The target, a DUF2325 domain-containing protein from the Bacillaceae, posed a problem of mixed chemistry. Its site combined a hydrophobic patch with a rim of hydroxyl groups and charges of both signs, so a binder had to cover the greasy part while leaving the polar groups either partnered or wet. The starting point was a three-helix minibinder of 90 residues.

Target sequence: MNNTKKTIAIIGGDNKRTIEKLAKREGVNVLHHDGHVKGGGNRTLYKKYVRKADVVIILQGACCHESMYAMKDLCNVYSKPIDYQEGRGITGAFSKAVTLLSA

Starting binder: GLLKRIKRLIKEYKELKKKIKKKGESKLLFAAEIIFIAIREMEREYRKVKKKGKKSKKARKRAIKKLRRELKELERQLKKIIKKLKKIKN

Backbone model:
């Protein structure tokens, strides 16, 4: 099947552009936001991320509670799998995503 | 060493990817692709740790220990996908 929109959204931690480039080679979109609230609000962006995502991982140690609650609510509304990773490691986030996708 | 283990996992991934595609398991394929991306990033980080730029022996040792721990987790996840694929009829 055509899975050209394979998308993982990660909220929290530092954006790793090398990860995004490596993922693109495999036909995977990585949508990453650091999870901090800024002027103008992040909810519109988070809604866009959730609608595009096939799986969502929150890095709890690296994003504010407001972002976490917004993503949790949006994932509930759009029926998107979501999980939480303690700490900021991208490998841990990916491991959580793999677990959700292979459940 | 660690680089040898990383390269072995990449080879295992390539074989696994072929098997998953034959069975049409799109979610497992996505999971395997995520593991591969993580392995490639680990390879890049390992090469950086081995090159000049790490200041102390202790900092290098901590970085290698972290990479080894991450590799073990990726190995575990890949094995779980292999087991799941074996249970799927096709």
């Amino acid at each position: 099947m055509n899975n050209t929109k394979k998308t993982i959204a990660i909220i929290g931690g530092d954006n790793k552009r090398t990860i995004e480039k490596l993922a693109k080679r495999e036909g995977v979109n990585v949508l990453h936001h650091d999870g901090h609230v800024k002027g103008g609000g992040n909810r519109t962006l988070y809604k866009k991320y959730v609608r595009k995502a096939d799986v969502v991982i929150i890095l709890q140690g690296a994003c504010c509670h407001e972002s976490m609650y917004a993503m949790k609510d949006l994932c509930n509304v759009y029926s998107k799998p979501i999980d939480y990773q303690e700490g900021r490691g991208i490998t841990g986030a990916f491991s959580k995503a793999v677990t959700l996708l292979s459940a | 060493g660690l680089l040898k283990r990383i390269k072995r996992l990449i080879k295992e991934y390539k074989e696994l990817k072929k098997k998953i595609k034959k069975k049409g398991e799109s979610k497992l394929l996505f999971a395997a692709e995520i593991i591969f991306i993580a392995i490639r990033e680990m390879e890049r980080e390992y090469r950086k740790v081995k090159k000049k730029g790490k200041k102390s022996k202790k900092a290098r040792k901590r970085a290698i220990k972290k990479l080894r721990r991450e590799l073990k987790e990726l190995e575990r996840q890949l094995k779980k996908i292999i087991k799941k694929l074996k249970k799927i009829k096709n």

Nothing here was measured, and every structure and outcome came from a structure prediction model.

In the starting model, the binder's second helix lay across the patch formed by the target's Leu22, Val28, Phe94 and Val98. Its first helix reached the target's Glu26, and its third ran past the target's Thr91, Ser95 and Ser102. Each mutant was made from the working design, the best so far, and compared with it. All swaps were in the binder.

The first mutant had leucine in place of Phe30, tyrosine in place of Ala38 and tryptophan in place of Lys84. Phe30 had nestled among the target's Lys6, Thr7, Val28, Asp54 and Leu101, Ala38 had grazed its Phe94, and Lys84 had hydrogen-bonded to the backbone of its Ser102. The mutant was predicted to bind far more weakly and had no reliable pose. Lost ring packing, crowding or the missing hydrogen bond could each have contributed.

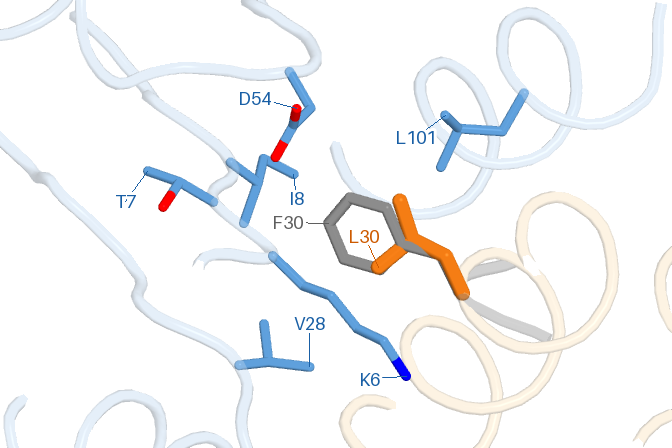
Leucine in place of Phe30, overlaid on the earlier pose near the target's Lys6, Val28 and Leu101, with the old side chain gray, the new one orange and target residues blue. Here and below, any dashes link polar atoms that lie close in one sampled model; the description keeps to bonds found in a majority of the models.

Next came tyrosine in place of Ala31, whose methyl group had rested on the target's Val98. Predicted binding was much weaker, and the model could not place the binder with confidence. A phenol ring probably needed more room than the gap between the helices offered.

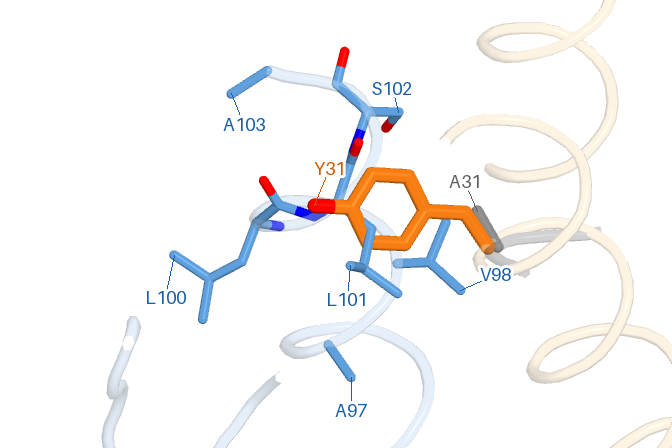
Tyrosine in place of Ala31, overlaid on the earlier pose beside the target's Val98, Leu101 and Ser102.

Phenylalanine was tried in place of Leu29, which had only brushed the target's Lys6. This mutant was also predicted to bind far more weakly, with no settled pose. So marginal a contact did not explain so large an effect.

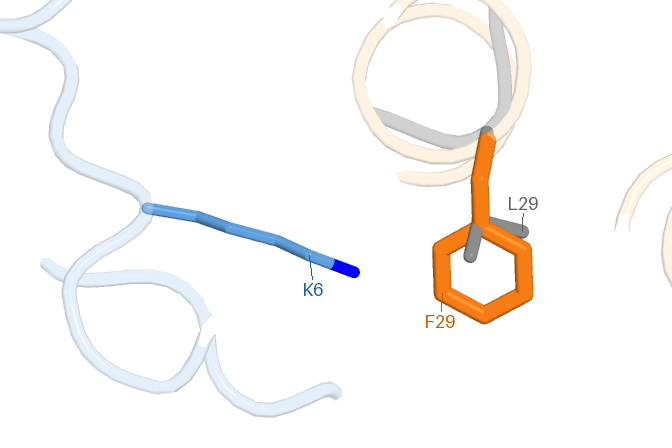
Phenylalanine in place of Leu29, overlaid on the earlier pose near the target's Lys6.

Valine then went in place of Ala31, against the target's Val98. The prediction was for weaker binding. Val31 kept that contact and the binder's Glu41 gained one with the target's Ile90, but the binder's Leu28 left the target's Ser102, and the salt bridge from its Glu45 to the target's Lys16 disappeared. Even this modest extra bulk may have nudged the helix out of its seat.

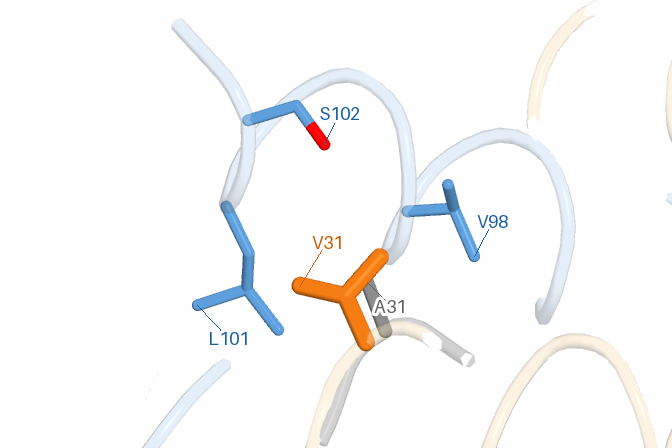
Valine in place of Ala31, with the target's Val98, Leu101 and Ser102.

Another mutant combined tyrosine in place of Ala31, tyrosine in place of Glu33 and glutamine in place of Arg76. Ala31 had touched the target's Val98, Glu33 had formed a salt bridge with its Lys6 while lying near its Glu26, and Arg76 had no lasting contact. The model predicted much weaker binding and found no dependable pose. Tyr31 alone had done as much, so little could be learned about the other swaps.

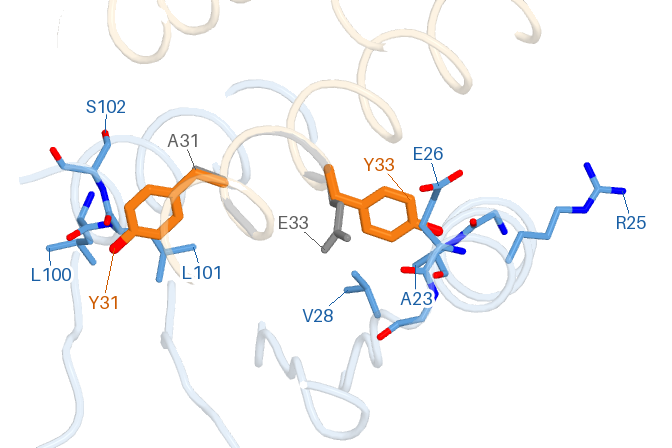
Tyrosines in place of Glu33 and Ala31, overlaid on the earlier pose near the target's Glu26, Val28 and Leu101.

Glutamate in place of Ala38 was tested with glutamine in place of Glu41 and alanine in place of Lys84. Ala38 had been at the edge of the target's Phe94 and Lys84 at its Ser102. Glu41 had paired with the target's Lys16, hydrogen-bonded to its Thr18 and leaned on its Ile19. The combination was predicted to bind far more weakly, and its placement was uncertain. A carboxylate pushed toward the hydrophobic patch was one plausible cost, though no swap was isolated.

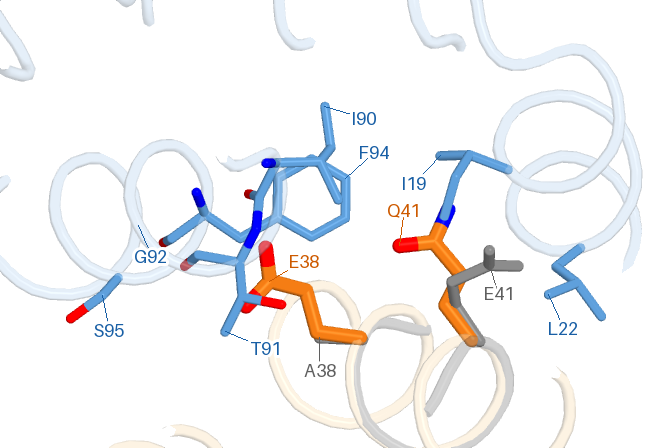
Glutamine in place of Glu41 and glutamate in place of Ala38, overlaid on the earlier pose near the target's Ile19, Thr91 and Phe94.

On the third helix, leucine went in place of Glu73, which had hydrogen-bonded to the target's Ser95. Predicted binding became much weaker, and no trustworthy pose emerged. Leucine could not accept a bond from the serine hydroxyl, and it also removed an acid from a very basic binder. Either might have mattered.

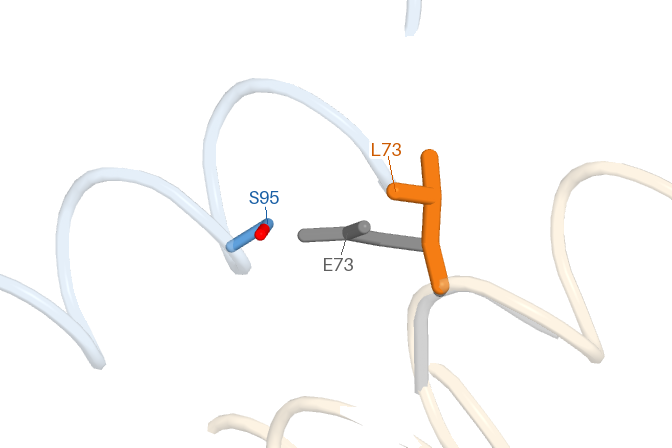
Leucine in place of Glu73, overlaid on the earlier pose beside the target's Ser95.

Histidine was put in place of Lys84, the partner of the target's Ser102 backbone. This was predicted to bind far more weakly, again without a secure pose. The shorter, mostly neutral imidazole may have been unable to reach the end of the target's helix as the flexible amine had.

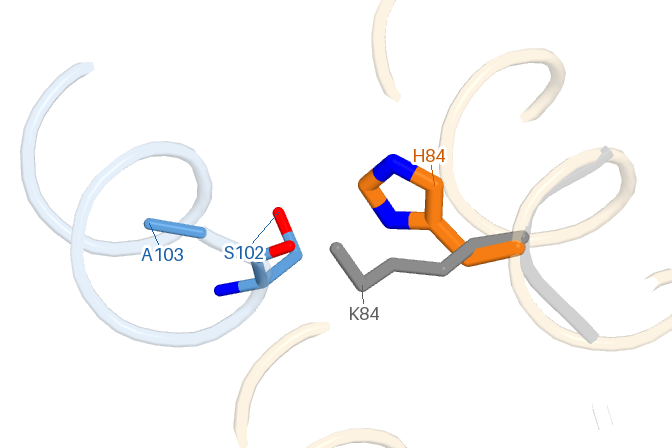
Histidine in place of Lys84, overlaid on the earlier pose near the target's Ser102 and Ala103.

The following mutant had phenylalanine in place of Tyr13, valine in place of Ile37 and arginine in place of Lys84. Tyr13 had hydrogen-bonded to the target's Glu26, Ile37 had sat among its Leu22, Ala23, Glu26, Val28 and Phe94, and Lys84 had held its Ser102. Weaker binding was predicted. Phe13, lacking the hydroxyl, made no steady contact, and the shorter Val37 no longer reached the target's Val28, while Arg84 still hydrogen-bonded to Ser102. The trimmed side chains seemed the likelier causes, but the swaps were not separated.

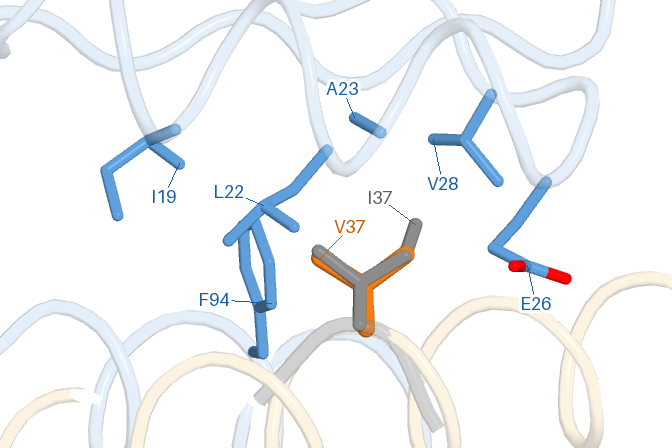
Valine in place of Ile37, among the target's Leu22, Ala23, Glu26, Val28 and Phe94.

Leucine in place of Ala31 came with arginine in place of Ala38 and alanine in place of Glu41. The original alanines had faced the target's Val98 and Phe94, and the glutamate its Lys16, Thr18 and Ile19. The mutant was predicted to bind much more weakly and could not be placed reliably. Enlarging two small inward-facing residues probably crowded the interface, and Ala41 had no polar group to offer.

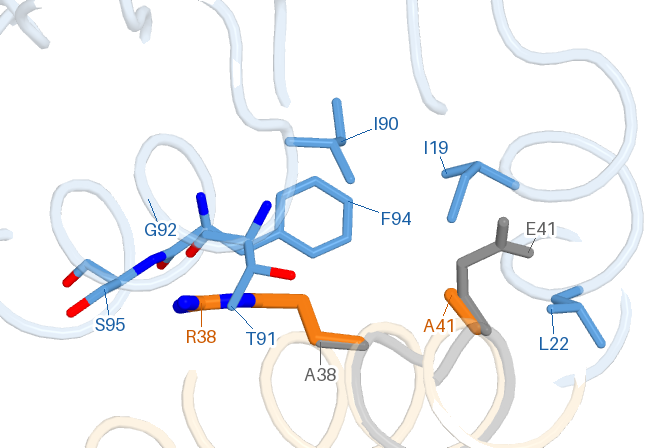
Alanine in place of Glu41 and arginine in place of Ala38, overlaid on the earlier pose near the target's Ile19, Thr91 and Phe94.

Glutamate went in place of Lys17, together with aspartate in place of Glu70 and isoleucine in place of Leu74. Lys17 had formed a salt bridge with the target's Glu26, and the other two had lain against its Thr91. Far weaker binding was predicted, with the pose left in doubt. The charge reversal was the natural suspect, since it would turn attraction to Glu26 into repulsion, but it was not tested alone.

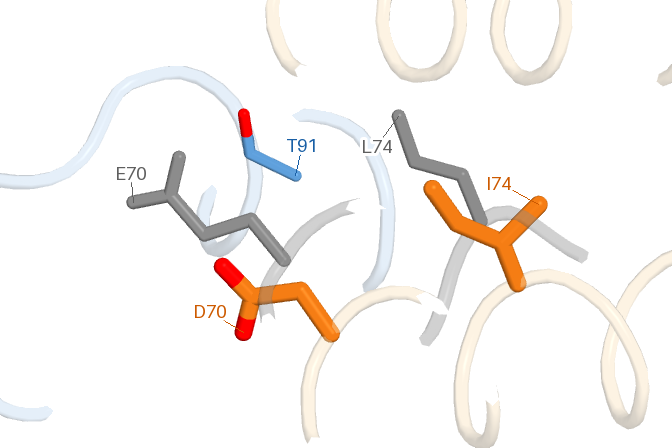
Isoleucine in place of Leu74 and aspartate in place of Glu70, with the target's Thr91.

Leucine was then tried in place of Arg44, which had rested on the target's Thr18 and hydrogen-bonded to it. The mutant was predicted to bind far more weakly, and the model settled on no clear pose. This edge of the site apparently suited a long polar side chain better than a short greasy one.

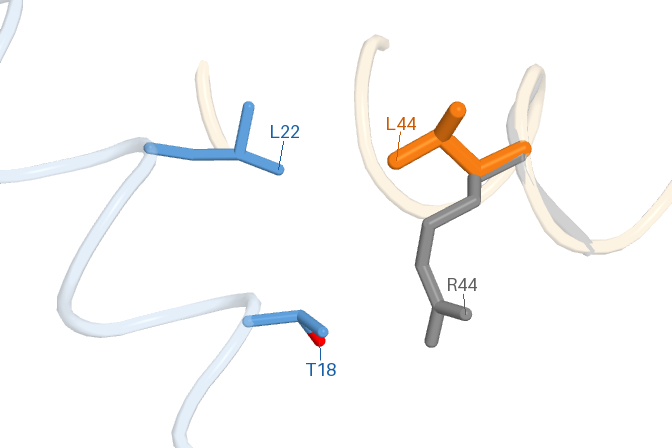
Leucine in place of Arg44, overlaid on the earlier pose near the target's Thr18 and Leu22.

Phenylalanine went in place of Ala31, opposite the target's Val98. It too was predicted to bind much more weakly, with no convincing pose. Since the ring fared like tyrosine without carrying its hydroxyl, size was the likely trouble.

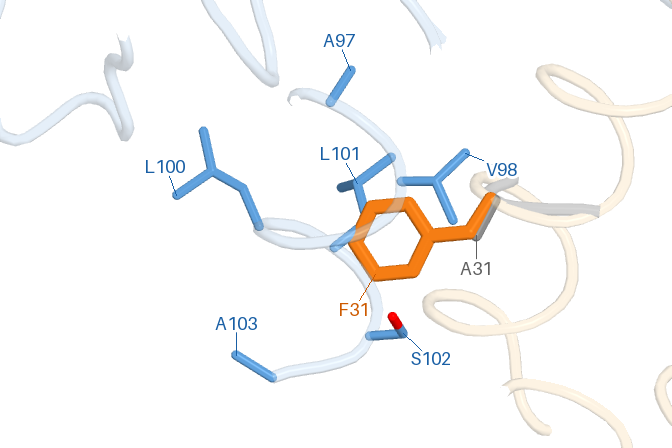
Phenylalanine in place of Ala31, overlaid on the earlier pose beside the target's Val98, Leu101 and Ser102.

Histidine in place of Tyr13 was combined with aspartate in place of Glu33 and glutamine in place of Arg40. Tyr13 had bonded to the target's Glu26 and Glu33 to its Lys6, while Arg40 had lain on its Leu22, near the like charge of its Arg25. Predicted binding was far weaker, and the binder's position was unresolved. His13 may have fallen short of Glu26, and Asp33 would have kept a negative charge nearby, but the blame could not be apportioned.

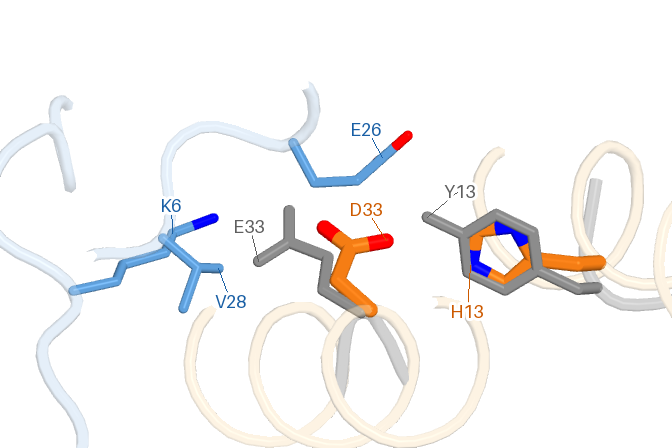
Aspartate in place of Glu33 and histidine in place of Tyr13, overlaid on the earlier pose near the target's Lys6, Glu26 and Val28.

Glutamine was put in place of Glu33, the acid that had paired with the target's Lys6 while sitting close to its Glu26. This mutant was predicted to bind more tightly and became the working design. Gln33 gave up the salt bridge, hydrogen-bonded to the backbone of Glu26 and packed against that residue and the target's Val28. The amide kept glutamate's reach, shed its charge and added a hydrogen-bond donor, which was probably worth more than an exposed ion pair. Elsewhere, the binder's Ala31 lost touch with the target's Val98, and its Glu45 with the target's Lys16.

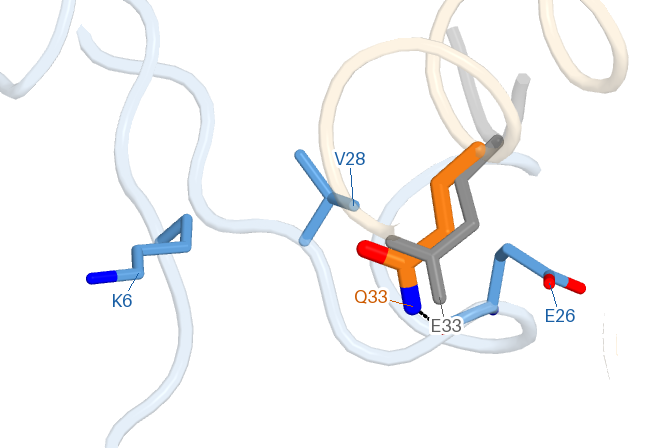
Glutamine in place of Glu33, with the target's Lys6, Glu26 and Val28.

With Gln33 retained, the next mutant had leucine in place of Ile34, glycine in place of Phe36 and aspartate in place of Glu41. Ile34 had covered the target's Phe94 and Val98, Phe36 had leaned on its Glu26, and Glu41 had hydrogen-bonded to its Thr18 and touched its Ile19. Tighter binding was predicted, and all three swaps entered the working design.

Leu34 kept the old contacts and also reached the target's Ile8 and Ala97. Asp41 lay against the target's Leu22 and Ile90 and hydrogen-bonded to both the backbone and side chain of its Thr91, near the start of a helix, where free backbone NH groups often welcome a carboxylate. Gly36 hardly met the target's Glu26, but the binder's Arg40 now formed a salt bridge with it, perhaps using the space the ring had vacated. Any of these could have helped, and none could be credited alone.

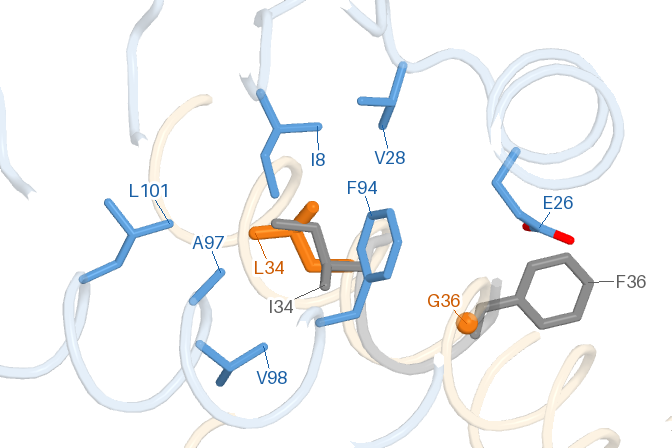
Leucine in place of Ile34 and glycine in place of Phe36, with the target's Ile8, Glu26, Phe94, Ala97 and Val98.

That design then received glutamate in place of Ser26, asparagine in place of Leu74 and leucine in place of Gln77. Ser26 had skimmed the target's Asn2, and Leu74 its Thr91 and Ser95. Gln77 had hydrogen-bonded to the target's Ser95 and Thr99 and packed against Ser95 and Val98. Predicted binding was essentially unchanged, so the swaps were not kept. Leu77 preserved the packing without the hydrogen bonds, Asn74 made its own bond to Ser95, and the binder's new Glu26 only grazed the target's Lys6. Gains and losses may have cancelled.

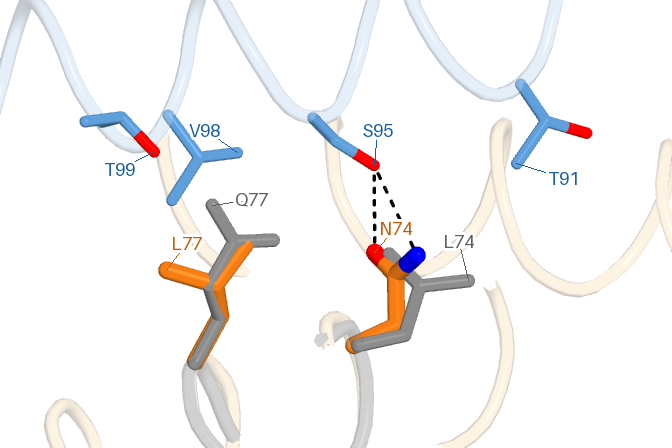
Leucine in place of Gln77 and asparagine in place of Leu74, with the target's Thr91, Ser95, Val98 and Thr99.

The best design overall therefore carried Gln33, Leu34, Gly36 and Asp41. It was predicted to bind far more tightly than the starting binder, with a confidently modelled interface.

Final binder: GLLKRIKRLIKEYKELKKKIKKKGESKLLFAAQLIGIAIRDMEREYRKVKKKGKKSKKARKRAIKKLRRELKELERQLKKIIKKLKKIKN

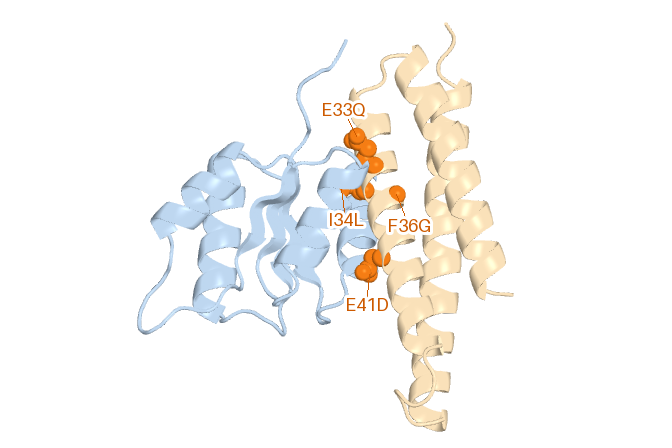
The whole final complex, with the target pale blue, the binder pale orange and the side chains that differ from the start as orange spheres.

What the predictions favored against this target was a closely seated second helix with a hydrophobic middle. The binder's Phe30 lay against the target's Val28 and Leu101, Leu34 and Ile35 covered the patch around Val98, and Ile37 filled the space between Leu22, Val28 and Phe94. Binder position 31 did best as alanine. Position 38 also appeared to need a small residue, although it was only ever changed alongside others.

Around that core, the predictions favored polar groups of matching reach and charge. The target's Glu26 was served by the binder's Tyr13, Lys17 and Arg40, with a neutral amide at position 33 bonding to its backbone. The target's Thr91 took a short acid at binder position 41, while the binder's Gln77 met Ser95 and Thr99 but seemed replaceable. The things to avoid were added bulk at binder positions 29 and 31, acids close to the target's Glu26 and, judging from swaps made in the starting design, leucine in place of Arg44 or Glu73 and histidine in place of Lys84.